# Reading a minibinder's interface with a putative DNA glycosylase

The target is a putative 3-methyladenine DNA glycosylase.

Target sequence: MNNEILPRNFYERPTLVVAGELLGKILKFSNFSGVITEVEAYIGMDDPACHAARGYTDRTSVMFGIPGFSYVYFIYGMYYCLNIVTETEGFPAAVLIRGLKLIEPLKANLSGPGILCKRLNITREHNKLDLTISHEFCVYESHINLDYVCTPRIGISKGKEKFWRFKIF

Starting binder sequence: MTVEDVIVKILKVVQRIEREGPNVKKESIEELERLLKILKEMAEEMVKNGKSIRKVLKVVDIIFSPRKKLKKYGEKVKEEIKKLQ

Co-folded model of the target and the binder:
């Protein structure tokens, strides 16, 4: 049950559906595993908060690529953020992982994209990796189904009217 | 309220119905029916304005096809929206 890797076709779906269904799934990275508790959706070039709104660049190219790949970037000179690419190749979209309830190696509630990357040691070296093929970095299926709220996204200047942040209580 | 907002509300209510299981509440089914009616009305307006409804039909399919117990609701609204063309 918890060892079934989410397949590529899970991510090749509309980003808002992927975001709502990633909640409760198990993020696995090396010896770490945890329940995804908070995510944000970034959808297309028309989303002013999406990195792709500024165009196709070397940095953003992964967002336009194959769904199910990681997109890890360093921001504010301070911390990394982990995203998972969604939708069909050619359409730039991703889900940002913002919160994680660690199960292994020790229980912890990680709130914030930088905090979780720092704790798990996710860095730029883990950018553009296929999350559908290896038990070392993937998301597992789960039957966890908890209620959640939708709110505006955090730390953005434009697009605040979109309720594309999904958070389990 | 946008089509995206309605789609997320539909996803949340189908997840709630799954969570309720055999003890599904009448209120949850009524809310699903209400949201699907709103989605149909939005699709009608999209067609009147010359906009494609293809993505709406695809999202309905994606939400409902893995949910056998709710299949009839997805098929009904899909057929109703298809008739707008």
């Amino acid at each position: 049950m918890n060892n079934e890797i989410l397949p590529r076709n899970f991510y090749e779906r509309p980003t808002l559906v992927v975001a709502g269904e990633l909640l409760g799934k198990i993020l696995k990275f090396s010896n770490f595993s945890g329940v995804i508790t908070e995510v944000e959706a970034y959808i297309g070039m028309d989303d002013p908060a999406c990195h792709a709104a500024r165009g196709y660049t070397d940095r953003t190219s992964v967002m336009f690529g194959i769904p199910g790949f990681s997109y890890v970037y360093f921001i504010y000179g301070m911390y990394y953020c982990l995203n998972i690419v969604t939708e069909t190749e050619g359409f730039p979209a991703a889900v940002l992982i913002r919160g994680l309830k660690l199960i292994e190696p020790l229980k912890a509630n990680l709130s914030g994209p930088g905090i979780l990357c720092k704790r798990l040691n996710i860095t730029r070296e883990h950018n553009k990796l296929d999350l559908t093929i290896s038990h070392e970095f993937c998301v597992y299926e789960s039957h966890i189904n908890l209620d959640y709220v939708c709110t505006p996204r955090i730390g953005i200047s434009k697009g605040k009217e979109k309720f594309w942040r999904f958070k389990i209580f | 309220m946008t089509v995206e907002d309605v789609i997320v509300k539909i996803l949340k209510v189908v997840q709630r119905i799954e969570r309720e299981g055999p003890n599904v509440k009448k209120e949850s089914i009524e809310e699903l029916e209400r949201l699907l009616k709103i989605l149909k009305e939005m699709a009608e307006e999209m067609v009147k304005n010359g906009k494609s409804i293809r993505k709406v039909l695809k999202v309905v399919d994606i939400i409902f096809s893995p949910r056998k117990k709710l299949k009839k609701y997805g098929e009904k609204v899909k057929e109703e929206i298809k008739k707008l063309q």

All structures and shifts in binding described here are computed predictions, and none has been checked by experiment.

## Helices 1 and 3 against the target

How does changing R to S at binder position 19 look for predicted binding? Poor: it deteriorates sharply. R19, on helix 1, hydrogen-bonds to the target's N145, forms a salt bridge with D147 and rests against both loop residues. With serine, no reliable bound arrangement emerges, probably because this short, neutral side chain lacks arginine's reach and charge. The starting binder remains the parent sequence, on which the next design is built.

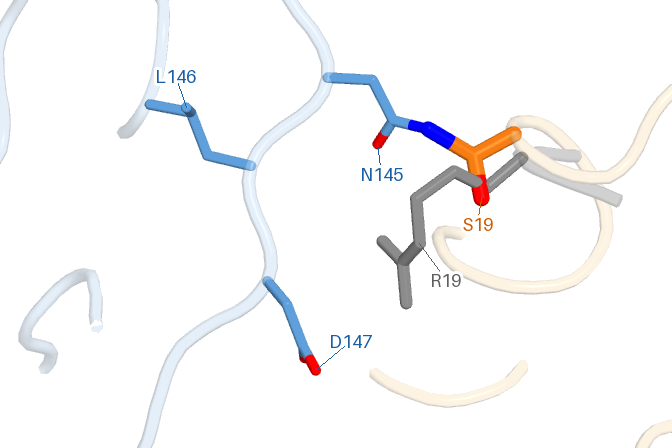
R to S at position 19, with the old side chain in gray, the new one in orange, and target residues N145, L146 and D147 in blue. The close-ups each come from a single predicted structure, whose polar contacts are dashed; the discussion ignores those that don't recur across predictions.

If you tried E to D at position 4, what would you anticipate? Predicted binding improves greatly, and this design becomes the parent sequence. Either acid, near the start of helix 1, lies against the target's L16, while the binder's R19 gains contact with target L146. Aspartate keeps the charge on a shorter side chain, but the contacts do not explain so large a gain.

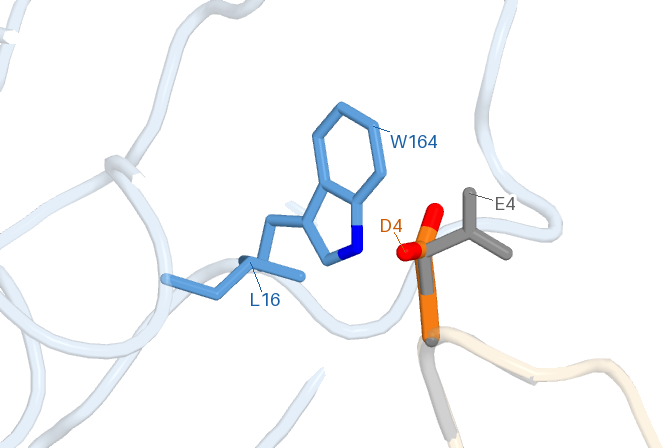
E to D at position 4, beside target residues L16 and W164.

Is I to T at position 62 likely to hurt the interaction? No, it is predicted to help, and T62 joins the parent sequence. On helix 3, threonine keeps isoleucine's contacts with the target's R13 and P14 and adds V17. Elsewhere, binder K12 gains a salt bridge with target D147, and binder K58 meets target P14. A smaller, more polar residue may let this helix settle more comfortably.

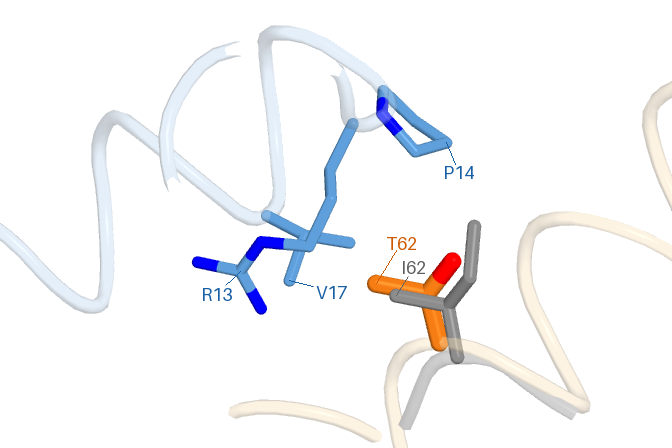
I to T at position 62, with target residues R13, P14 and V17.

What is the modelled binding outcome of R to K at position 19? A large reduction, so arginine stays. Lysine still pairs with the target's D147 and touches N145, hydrogen-bonding to its backbone, but it no longer packs against L146 or D147. The binder's K12 also loses its salt bridge. Positive charge alone seems insufficient here, and arginine's broad, flat tip may fit the loop better.

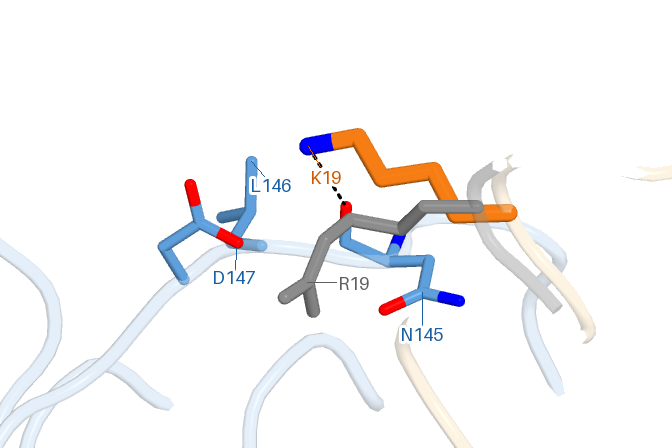
R to K at position 19, facing target residues N145, L146 and D147.

Does L to Y at position 11 strengthen predicted binding? No, it becomes much weaker, and the change is dropped. In the parent sequence, L11 of helix 1 sits against V17 and G20 on a target helix. The tyrosine design cannot be placed with confidence. Glycine lets neighbours approach closely, so there may be too little room for a rigid ring tipped with a hydroxyl.

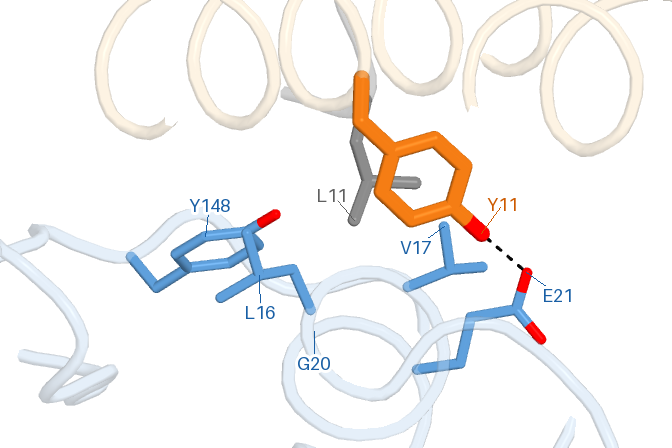
L to Y at position 11, among target residues L16, V17, G20, E21 and Y148.

If we change D back to E at position 4, do we lose predicted affinity? Yes, it falls steeply, so D4 is kept. In this background both acids touch the target's L16 and W164, but with glutamate the salt bridge from binder K12 to target D147 disappears. The extra length may nudge helix 1, although the local contacts show no difference.

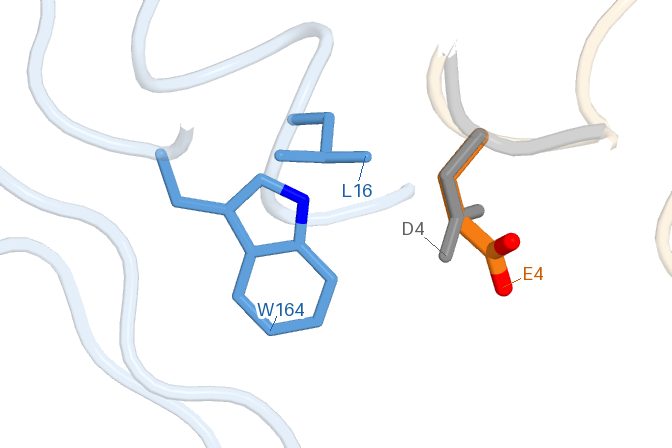
D to E at position 4, next to target residues L16 and W164.

## Around the target's L16 and Y148

How do V to E at position 8 and R to Y at position 19 look together? Poor: computed binding deteriorates badly, and neither change is kept. The binder's V8, on helix 1, normally nestles against the target's L16 and F166, while R19 holds the loop from N145 to D147. This design yields no trustworthy complex. Placing a charge among hydrophobic residues and removing a salt bridge could both be costly, and their effects cannot be separated.

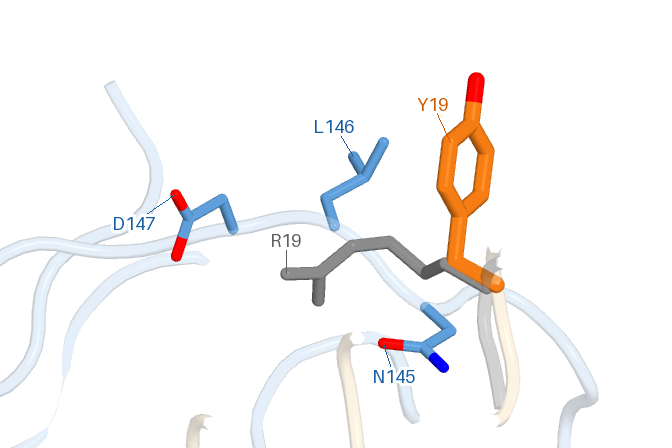
R to Y at position 19, laid onto the parent sequence's pose, with target residues N145, L146 and D147.

If you tried K to S at position 12 along with V to I at position 59, what would you expect? The prediction is a large decline, leaving the parent sequence as it is. On helix 1, K12 pairs with the target's D147, lies along Y148 and hydrogen-bonds to its backbone, whereas serine only grazes Y148. On helix 3, isoleucine touches target P14 as valine does. Binder K58 loses P14, and binder V8 gains target C150. The losses at position 12 are a plausible cause, but either change could contribute.

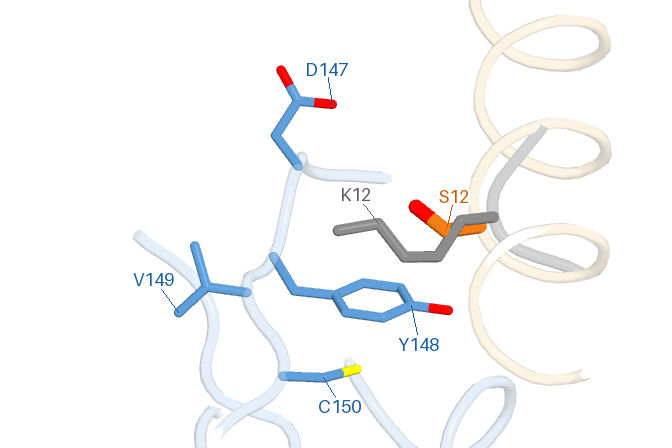
K to S at position 12, with target residues D147, Y148, V149 and C150.

Would D to Y at position 4 be likely to hurt the interaction? Yes, it is predicted to hurt a great deal, and aspartate remains. Tyrosine contacts the same target residues, L16 and W164, while the binder's K12 again loses its bridge to target D147. An aromatic ring might seem a natural partner for those hydrophobic neighbours, yet the position appears to prefer a short acid.

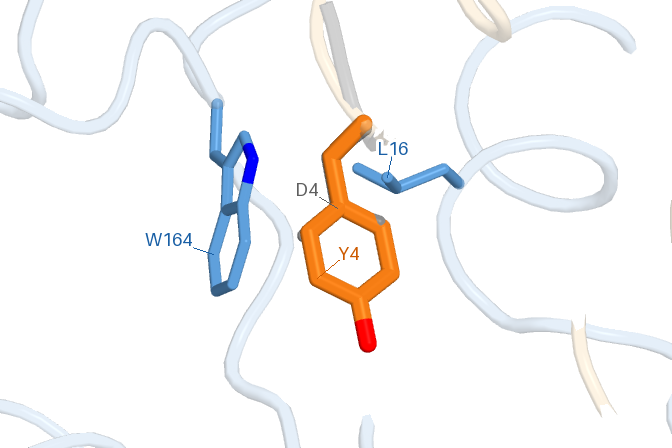
D to Y at position 4, alongside target residues L16 and W164.

What is the binding outcome of K to M at position 12 combined with T to S at position 62? A predicted improvement, and both changes enter the parent sequence. Methionine gives up lysine's salt bridge and hydrogen bond but stays against the target's Y148, whose ring suits a flexible, nonpolar partner. Serine keeps target R13 and P14, lets go of V17 and gains a hydrogen bond to R13 through its own backbone. Because the changes arrive together, neither can take the credit alone.

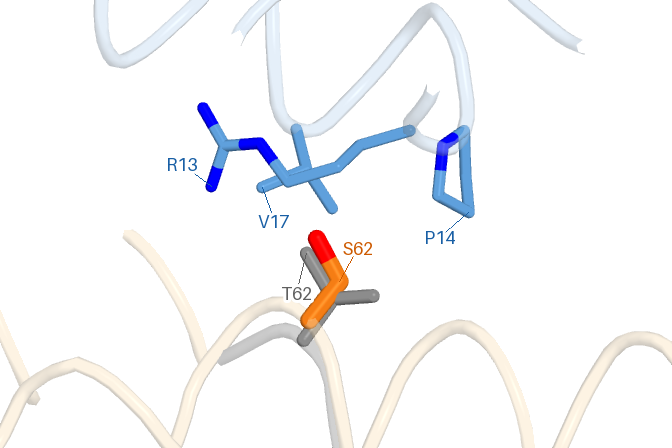
T to S at position 62, near target residues R13, P14 and V17.

Does pairing D to E at position 4 with R to E at position 19 strengthen modelled binding? No, it gets far weaker, and the pair is discarded. In the parent sequence, D4 touches the target's L16 and R19 pairs with its D147, but this design has no dependable placement. Glutamate at position 19 would probably repel D147, and glutamate at position 4 has already fared badly alone.

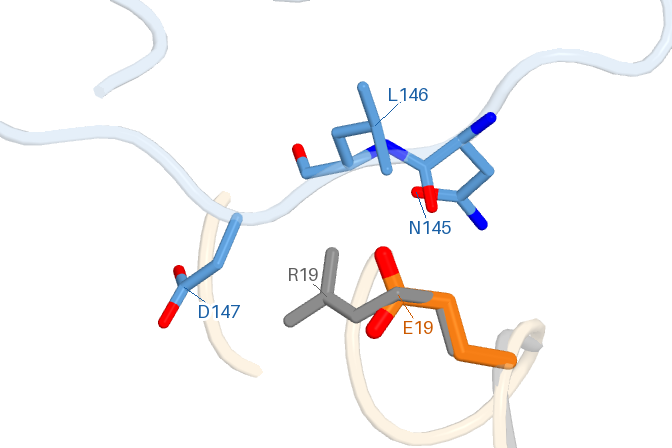
R to E at position 19, overlaid on the parent sequence's pose, with target residues N145, L146 and D147.

## The target's helix and the loop before it

If we change L to W at position 11, do we lose predicted affinity? Yes, it drops heavily, so leucine is retained. Leucine fits against the target's V17 and G20, whereas tryptophan leaves the binder's position uncertain. Tryptophan is largely hydrophobic, so together with the tyrosine result this suggests that bulk and shape are the difficulty.

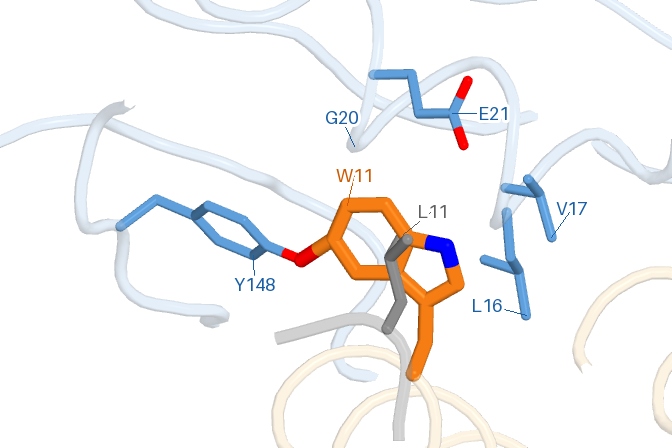
L to W at position 11, with target residues L16, V17, G20, E21 and Y148.

How does R to L at position 67 look for binding? Unfavorable: it is predicted to deteriorate severely, and R67 stays. From a binder loop, this arginine forms a salt bridge with E21 on the target helix. Leucine cannot pair with an acid, and no convincing complex is found. The bridge may therefore help hold the binder in place.

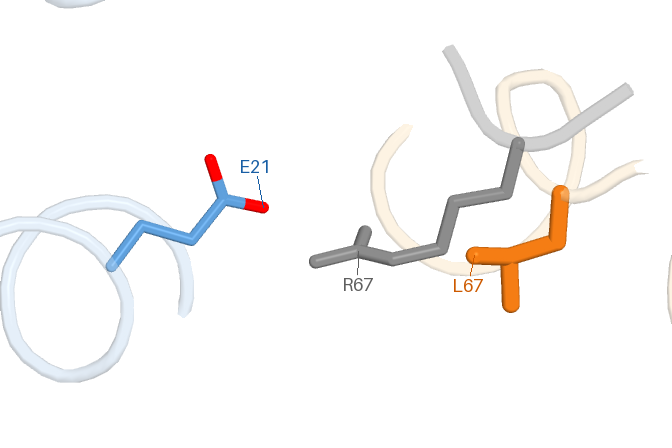
R to L at position 67, opposite target residue E21.

If you tried S to Y at position 62, what outcome would you anticipate? Computed binding declines sharply, so the parent sequence keeps serine. Tyrosine still touches the target's R13 and P14, but the backbone hydrogen bond to R13 is gone, while binder M12 picks up target C150. A large ring may hold helix 3 away from the loop, consistent with threonine outperforming the larger isoleucine.

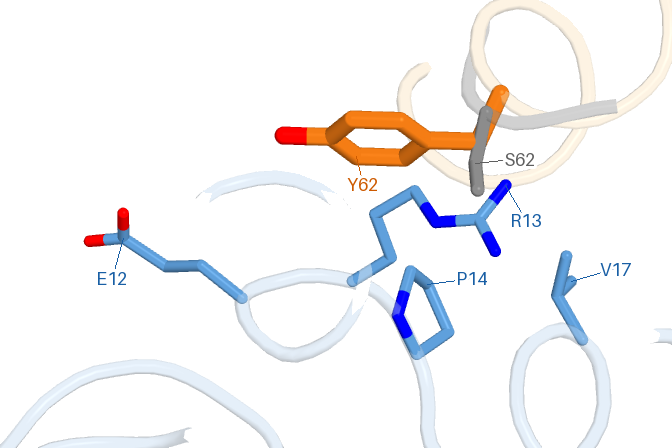
S to Y at position 62, with target residues E12, R13, P14 and V17.

## Along the face of helix 1

Is M to S at position 12 likely to harm the interaction? Yes, predicted binding is weaker, and methionine is kept. M12 lies against the target's Y148, which serine scarcely reaches. With no other change to cloud the comparison, the result suggests that a side chain able to cover this ring is useful.

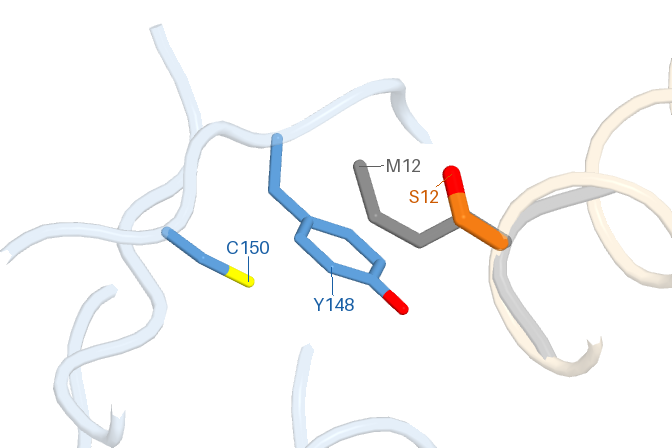
M to S at position 12, beside target residues Y148 and C150.

What happens to binding with M to E at position 12? A large reduction is predicted, and the parent sequence stands. Glutamate leaves the target's Y148 to touch C150 and hydrogen-bond to its backbone, and the binder shifts. Binder V8 trades target F166 for C150, binder L11 trades target V17 and G20 for L16, and binder I7 also meets L16. The new contacts apparently fail to replace the old packing. Repulsion from the target's nearby D147 may play a part.

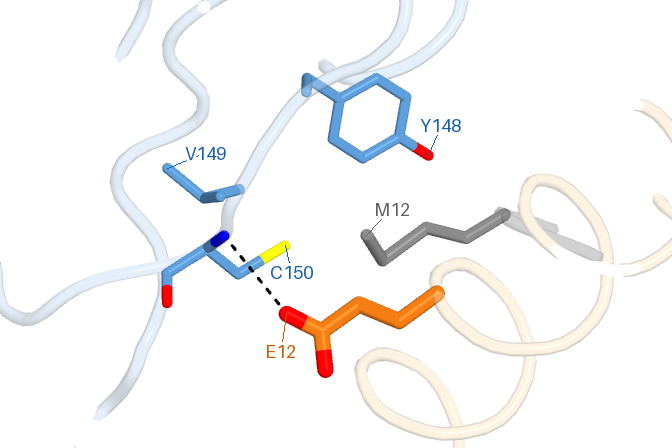
M to E at position 12, with target residues Y148, V149 and C150.

Does D to R at position 4 strengthen computed binding? No, it weakens greatly, and the change is set aside. Aspartate rests on the target's L16, while the arginine design gives no clear bound structure to inspect. Both length and charge differ here. Since glutamate and tyrosine also do poorly, size is the simplest shared explanation.

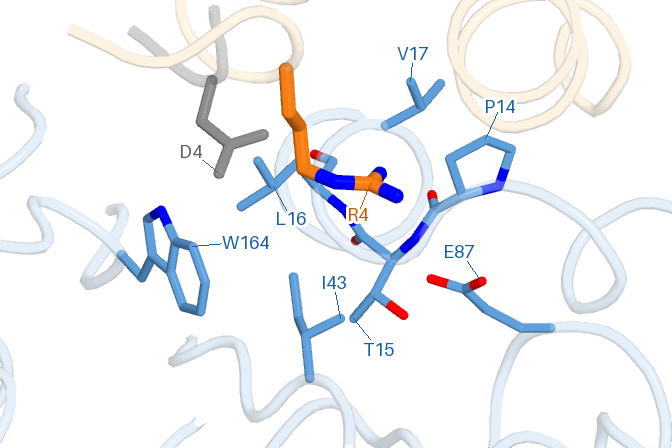
D to R at position 4, laid onto the parent sequence's pose, with target residues P14, T15, L16, V17, I43, E87 and W164.

If we change Q to H at position 15, do we lose predicted affinity? No, it stays about the same, though without a clear gain Q15 remains. Histidine preserves the packing and hydrogen bond with the target's Y148, and the bond from its own backbone to N145. It replaces glutamine's hydrogen bond to the backbone of target G20 with packing against G20 and E21. Binder L11 loses G20, while binder V8 and M12 gain target C150, so the gains and losses may roughly cancel.

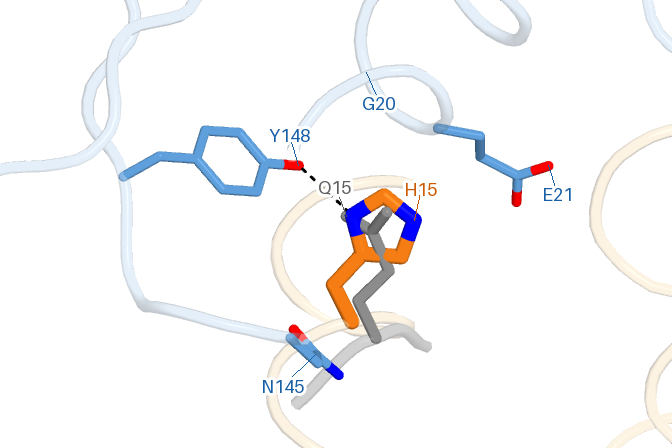
Q to H at position 15, among target residues G20, E21, N145 and Y148.

## The whole interface

The best design overall carries E to D at position 4, K to M at position 12 and I to S at position 62. It is predicted to bind far better than the starting binder, and its interface is modelled with confidence.

Its sequence: MTVDDVIVKILMVVQRIEREGPNVKKESIEELERLLKILKEMAEEMVKNGKSIRKVLKVVDSIFSPRKKLKKYGEKVKEEIKKLQ

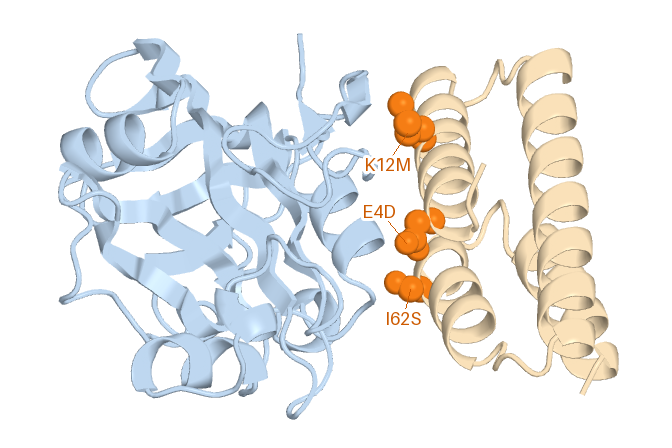
The whole final complex, with the target in pale blue, the binder in pale orange and the side chains that differ from the start as orange spheres.

On helix 1, the predictions favor a nonpolar face of moderate bulk: V8 against the target's L16 and F166, L11 against its V17 and G20, and M12 against its Y148. Polar residues flank that face. Position 4 does best as a short acid, position 15 accepts glutamine or histidine to hydrogen-bond with target Y148, and position 19 favors arginine for the target loop from N145 to D147.

On helix 3, they favor a small polar residue at position 62, beside the target's R13 and P14. Binder K58 and V59 also meet P14, and binder I63 meets target V17, though none of these is tested alone. In the following loop, R67 supplies the positive partner for the target's E21.

The predictions argue against aromatic rings at binder positions 11 and 62, larger residues at position 4, serine or glutamate at position 12, and giving up either interface arginine. Even keeping the charge is no guarantee: lysine at position 19 and glutamate at position 4 both sharply weaken predicted binding.